# A Nanobody Against an NTF2-Family Protein: Greasy Strands Beside an Acidic Helix

How does a binder grip a surface that asks for two kinds of chemistry at once? The target, a nuclear transport factor 2 family protein from Micrococcales, offers exposed tryptophans on and beside its strands, polar groups between them, and a helix lined with glutamates. A good partner has to cover the greasy parts without stranding the polar ones, and answer the negative charge.

Target sequence: MTDQREQQAIKAIRAANTAVNTAMVEARIDKLKQLLADDFVLAHITGYEQPKAEWLEEIRTGQMAYHDIRERSVDVQVDGSRALLVARNHVNATIWGSKALWPLRMTTTLAEIDGVWKPTHSRATTF

Starting nanobody sequence: QVQLVESGGGLVQAGGSLRLSCAASGFTFRILIVHWYRQAPGKEREWVAAIISIDDATHYADSVKGRFTISRDNAKNTVYLQMNSLKPEDTAVYYCNVIAYVRGARPYSYWGQGTQVTVSA

Numbering simply counts along each chain, not by an antibody scheme. Nothing here is measured in a lab: the structures are computed, and each effect is called from how a structure prediction model rates the interface.

In the starting model, binder residues L32, I33, H35, A50, I52 and H59 cover the target's I45, T46 and W102. Binder N97 hydrogen-bonds to target S98, I99 and P107 rest on target W96, and R106 forms a salt bridge with target E58. "The parent" means the best design so far.

## 1. L32Y and S109H

Q: The parent is the starting nanobody. Two mutations are made, L32→Y in CDR1 and S109→H in CDR3. L32 packs on the target's T46, while S109 only grazes W96, G97 and S98. I'd welcome your opinion on whether the pair pushes the binder's affinity up or down.

A: Down, by prediction, so the parent stays. Neither new side chain is placed reliably, so no new contacts can be read. Both are bulkier than what they replace, and crowding is a plausible cause, though the pair can't be split.

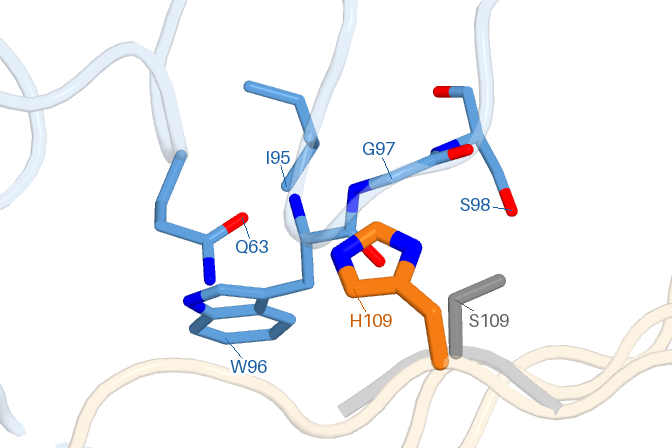
S109→H laid onto the earlier design's pose, with the old side chain gray, the new one orange and target residues Q63, I95, W96, G97 and S98 blue. Only one of the repeated predictions is pictured each time, with dashes for its possible hydrogen bonds; the text counts only contacts that most of the models share.

## 2. I33L and Y101K

Q: I33→L in CDR1 reshapes a residue that packs on the target's I45, T46 and W102. Y101→K in CDR3 replaces a ring with no steady target contact. Does this variant hold on to the target more tightly?

A: Seemingly yes, in the model, and it becomes the parent. L33 keeps T46 and W102 but gives up I45, K101 now lies against the target's Y48, and the unchanged S109 packs on W96. Lysine's long chain and positive charge may suit this region near the glutamates, but the mutations share the credit.

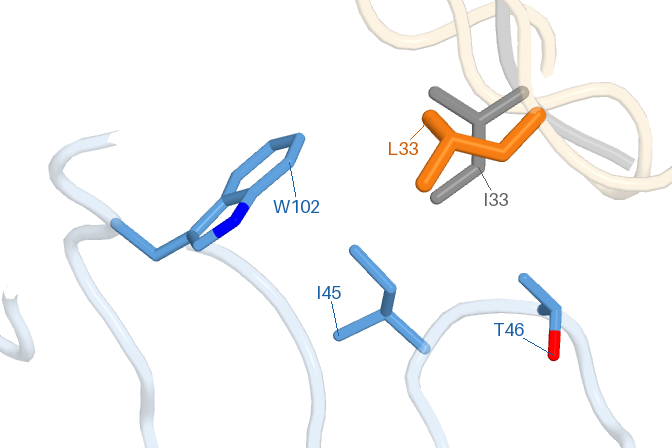
I33→L beside target residues I45, T46 and W102.

## 3. A57E

Q: A57, in CDR2, makes only slight contact with the target's T126. What happens to binding of the target when the binder carries A57→E?

A: Binding probably stays level, and the parent is kept. E57 does gain a hydrogen bond to T126, and A50 picks up packing on W102. A polar side chain evidently fits here, but the added bond may be offset by costs the contacts don't show.

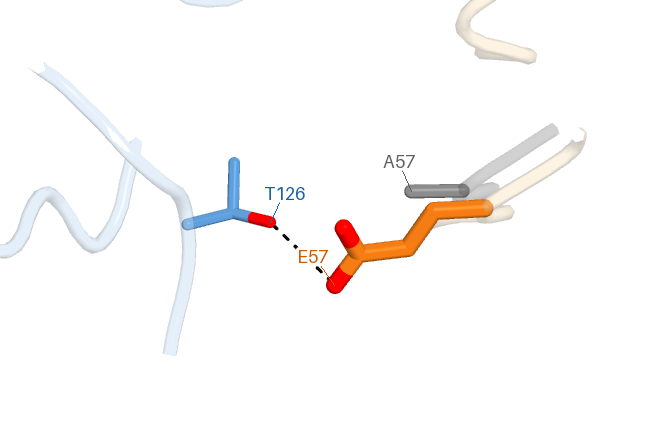
A57→E beside target residue T126.

## 4. L33F and I99P

Q: L33 packs on the target's T46 and W102, and I99 in CDR3 packs on W96. How would L33→F together with I99→P change the interaction with the target?

A: It would weaken it severely, the model predicts, and the parent stands. Neither replacement has a trustworthy position. Phenylalanine is larger than leucine, and proline is stiffer than isoleucine; either could upset the fit, and nothing here separates them.

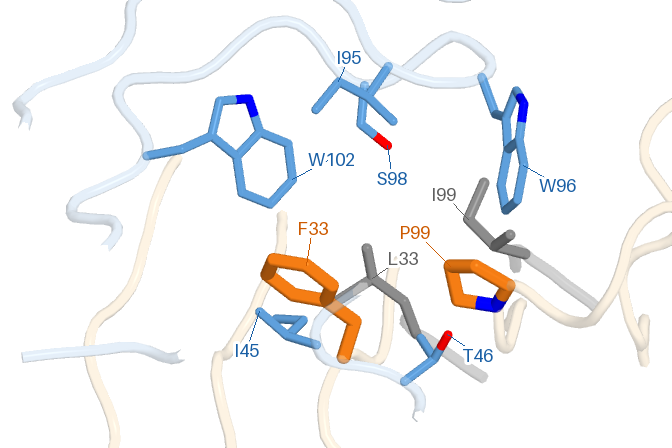
L33→F and I99→P near target residues I45, T46, I95, W96, S98 and W102.

## 5. H59F and K101I

Q: H59, in CDR2, packs on the target's W102 and T126, and K101 packs on Y48. Would H59→F plus K101→I make the binder better?

A: Probably not; it looks worse, so the parent is unchanged. Both new residues keep their predecessors' packing partners, but L33 loses its packing on W102. Each swap trades a polar side chain for a greasy one, which may suit this mixed surface less well.

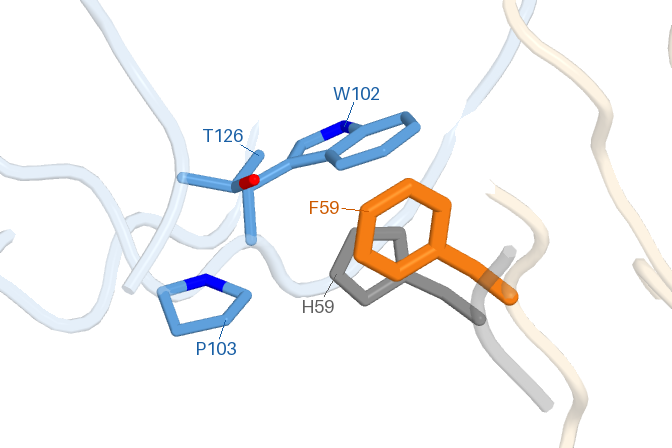
H59→F beside target residues W102, P103 and T126.

## 6. A57I and P107L

Q: A57 brushes the target's T126, and P107 in CDR3 packs on Y48 and W96. Does A57→I with P107→L confer improved recognition of the target?

A: No, recognition is predicted to worsen badly, and the parent remains. The model can't place either new side chain with confidence. Leucine is more flexible than proline, and isoleucine brings grease to a spot beside a threonine; either may hurt.

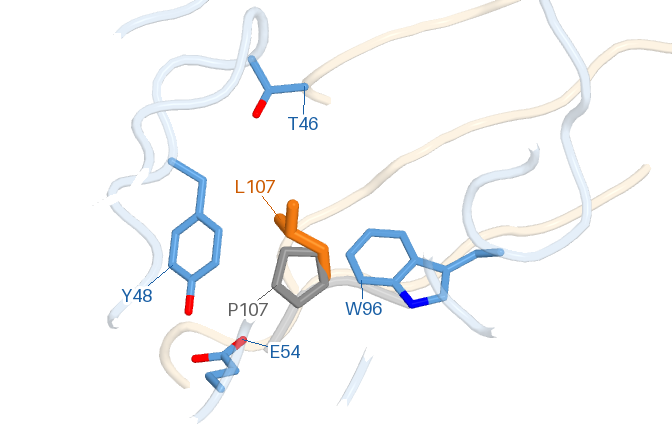
P107→L near target residues T46, Y48, E54 and W96.

## 7. L33E and N97I

Q: L33 packs on the target's T46 and W102, while N97 in CDR3 hydrogen-bonds to S98. I'd welcome your opinion on whether L33→E and N97→I together push affinity up or down.

A: Down, and by a large predicted margin; the parent carries on. Both positions lose a dependable pose. The likely trouble is swapped chemistry: a charge arrives where grease met tryptophan, and a side chain that can't hydrogen-bond replaces one that did.

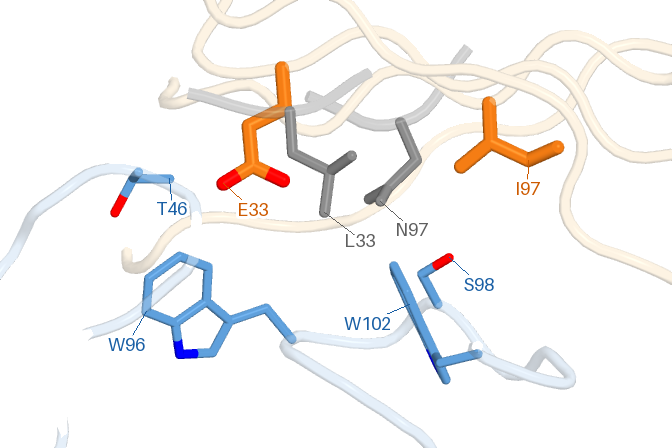
L33→E and N97→I near target residues T46, W96, S98 and W102.

## 8. P107Y and S109H

Q: P107 packs on the target's Y48 and W96. S109 also packs on W96, and its side chain hydrogen-bonds to that residue's backbone. Does a variant with P107→Y and S109→H hold on to the target more tightly?

A: Seemingly not; its grip is predicted to loosen drastically, and the parent holds its place. No reliable contacts survive at either position. Two larger rings replace two compact residues, so crowding against W96 is a reasonable suspicion.

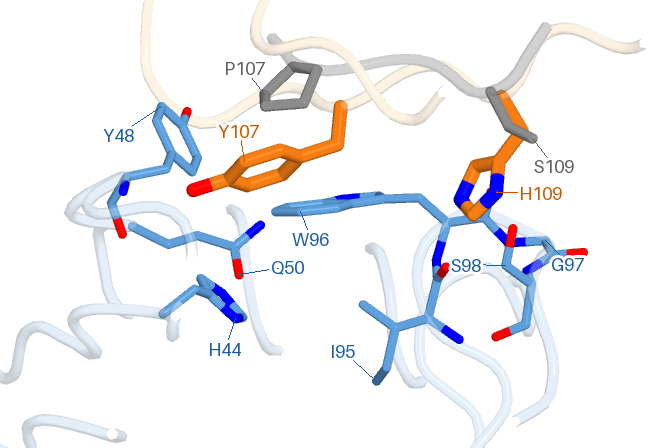
P107→Y and S109→H laid onto the earlier design's pose, near target residues H44, Y48, Q50, I95, W96, G97 and S98.

## 9. S53A and A105Q

Q: Neither S53 in CDR2 nor A105 in CDR3 has a steady target contact. What happens to binding when the binder carries S53→A and A105→Q?

A: Binding probably improves, and this design becomes the parent. Yet A53 and Q105 also lack steady target contacts, and nearby I54 even loses its packing on the target's T46. The contacts don't explain the gain.

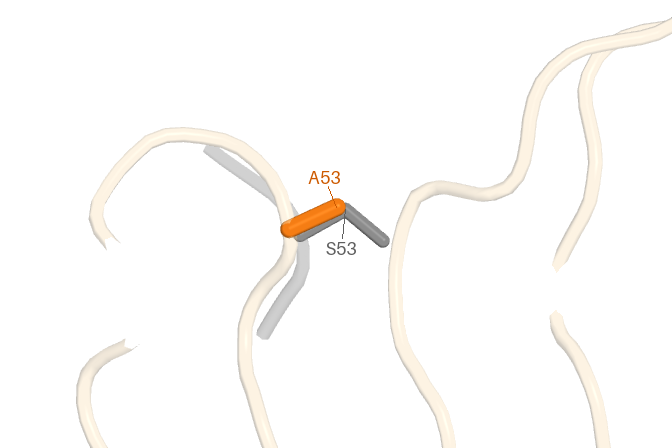
S53→A, with no target residue close enough to be drawn.

## 10. H35F and N97I

Q: H35, in CDR1, packs on the target's W102, and N97 hydrogen-bonds to S98. How would H35→F and N97→I change the interaction with the target?

A: It would weaken it greatly, according to the model, and the parent is kept. F35 still packs on W102, but I97 has no steady contact and R106 stops packing on E58. The missing hydrogen bond to S98 is a likely contributor, though H35→F can't be cleared.

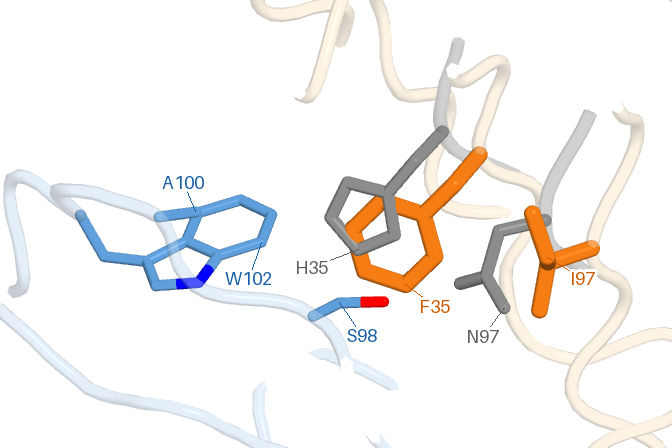
H35→F and N97→I near target residues S98, A100 and W102.

## 11. L33I and S109G

Q: L33 packs on the target's T46 and W102. S109 packs on W96 and hydrogen-bonds to its backbone. Would L33→I with S109→G make the binder better?

A: Probably not; it looks worse, and the parent stays. I33 gains I45 while keeping T46 and W102, and I52 also reaches W102. Against that, G109 hardly meets W96, and R106 loses both its packing on E58 and its salt bridge there. Losing that pairing of opposite charges may outweigh the added grease.

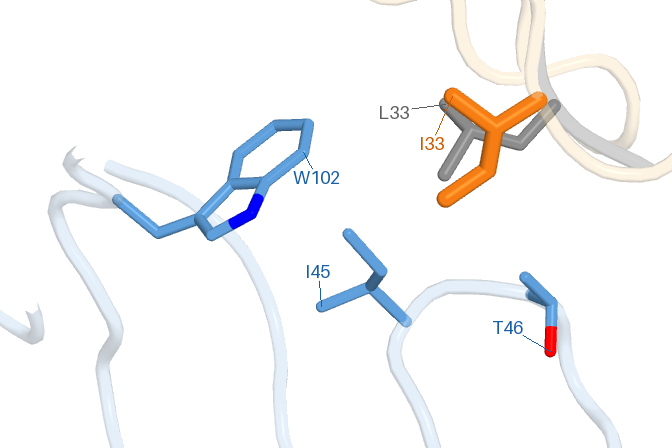
L33→I beside target residues I45, T46 and W102.

## 12. V34A

Q: V34, in CDR1, has no steady target contact. Does V34→A confer improved recognition of the target?

A: No, recognition is expected to worsen, so the parent is retained. A34 touches nothing on the target either, and A50 actually gains packing on W102. The contacts don't account for the loss; the smaller side chain may support the binder's own loop less well.

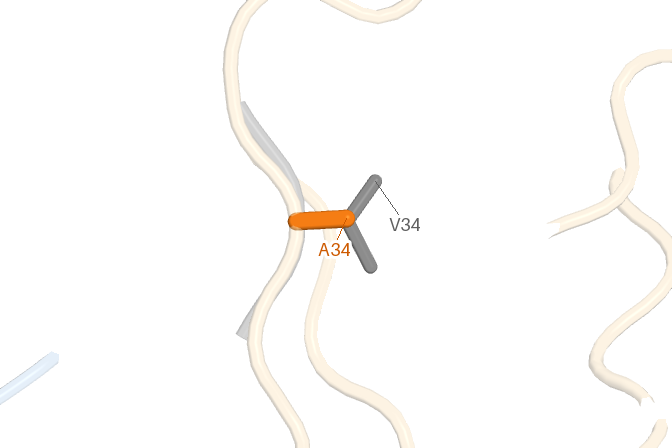
V34→A, with no target residue close enough to be drawn.

## 13. A57E and S109G

Q: A57 grazes the target's T126; S109 packs on W96 and hydrogen-bonds to its backbone. I'd welcome your opinion on whether A57→E and S109→G push affinity up or down.

A: Up, by prediction, and the pair passes into the parent. E57 hydrogen-bonds to T126, while G109 keeps only a light touch on W96. The new polar contact may help, but A57→E alone looked neutral in an earlier parent, so the gain belongs to the pair.

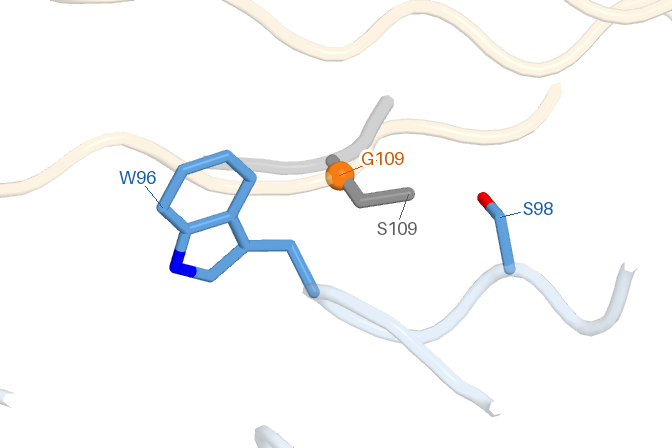
S109→G beside target residues W96 and S98.

## 14. D55N

Q: D55, in CDR2, has no steady target contact. Does the D55→N variant hold on to the target more tightly?

A: Seemingly yes, the model suggests, and it becomes the parent. N55 makes no steady target contact either, so the interface doesn't reveal why. The clear chemical change is the loss of a negative charge at nearly constant size.

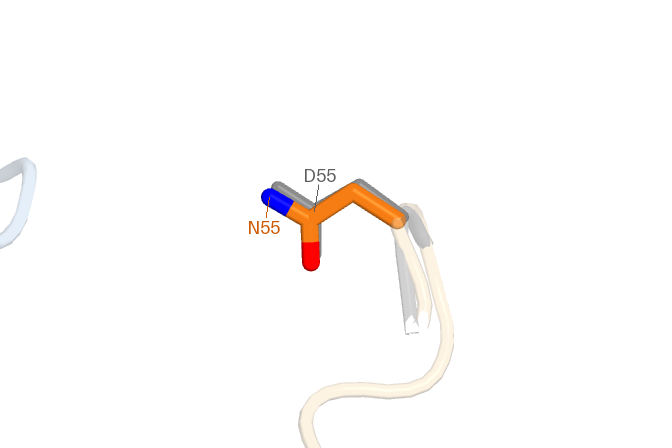
D55→N, with no target residue close enough to be drawn.

## 15. L32F and I99Y

Q: L32 packs on the target's T46, and I99 packs on W96. What happens to binding when the binder carries L32→F and I99→Y?

A: Binding probably deteriorates sharply, and the parent stays. Neither ring settles into a credible pose. Both are larger than the aliphatic side chains they replace, so poor fit is the simplest guess, without saying which matters more.

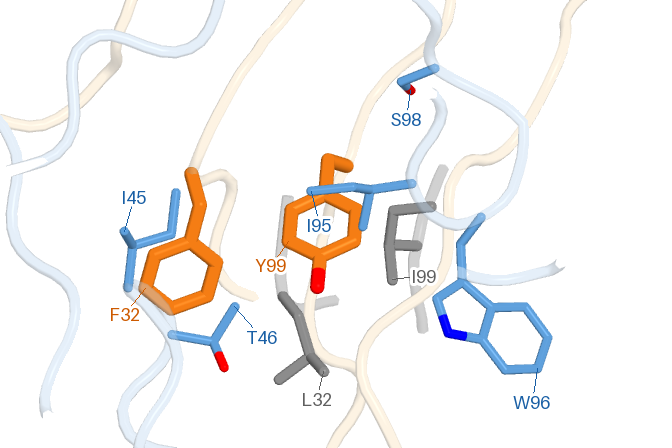
L32→F and I99→Y near target residues I45, T46, I95, W96 and S98.

## The best design and what this target wants

The best design is the parent that gained D55→N. It carries I33→L, Y101→K, S53→A, A105→Q, A57→E, S109→G and D55→N, and is predicted to bind far better than the start.

Final nanobody sequence: QVQLVESGGGLVQAGGSLRLSCAASGFTFRILLVHWYRQAPGKEREWVAAIIAINDETHYADSVKGRFTISRDNAKNTVYLQMNSLKPEDTAVYYCNVIAKVRGQRPYGYWGQGTQVTVSA

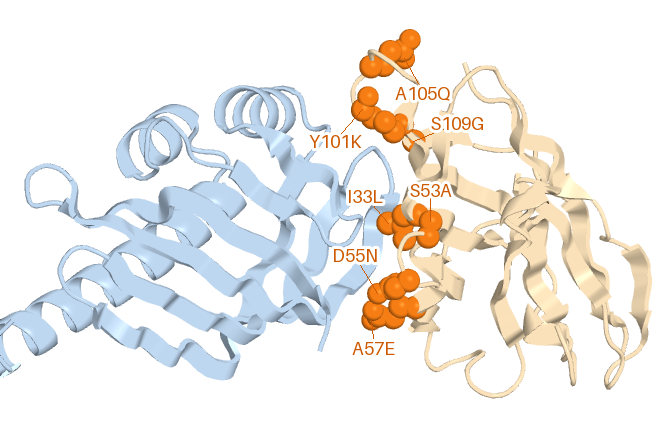
The whole final complex, target pale blue and binder pale orange, with side chains that differ from the start as orange spheres.

The predictions favor compact, greasy side chains on the binder where it meets the target's T46, W96 and W102: leucine at 32 and 33, isoleucine at 99, proline at 107. Larger rings at 32, 33, 99 and 107, and a charge at 33, appear only in losing designs, always with a second mutation, so each warning is provisional.

Polar partners matter too. The predictions favor asparagine at 97, facing S98; isoleucine there loses twice, each time in company. Histidines at 35 and 59 pack on W102, and phenylalanine at either loses, again in a pair. Glutamate at 57 reaches T126 and is at least tolerated. Near the acidic helix, R106 pairs with E58, and lysine at 101 packs on Y48.

Position 109 seems to want something small: histidine loses twice, while glycine appears in one loss and one gain. Finally, residues away from the interface count. V34→A alone hurts and D55→N alone helps, though neither touches the target, so a lack of contact doesn't make a position free to change.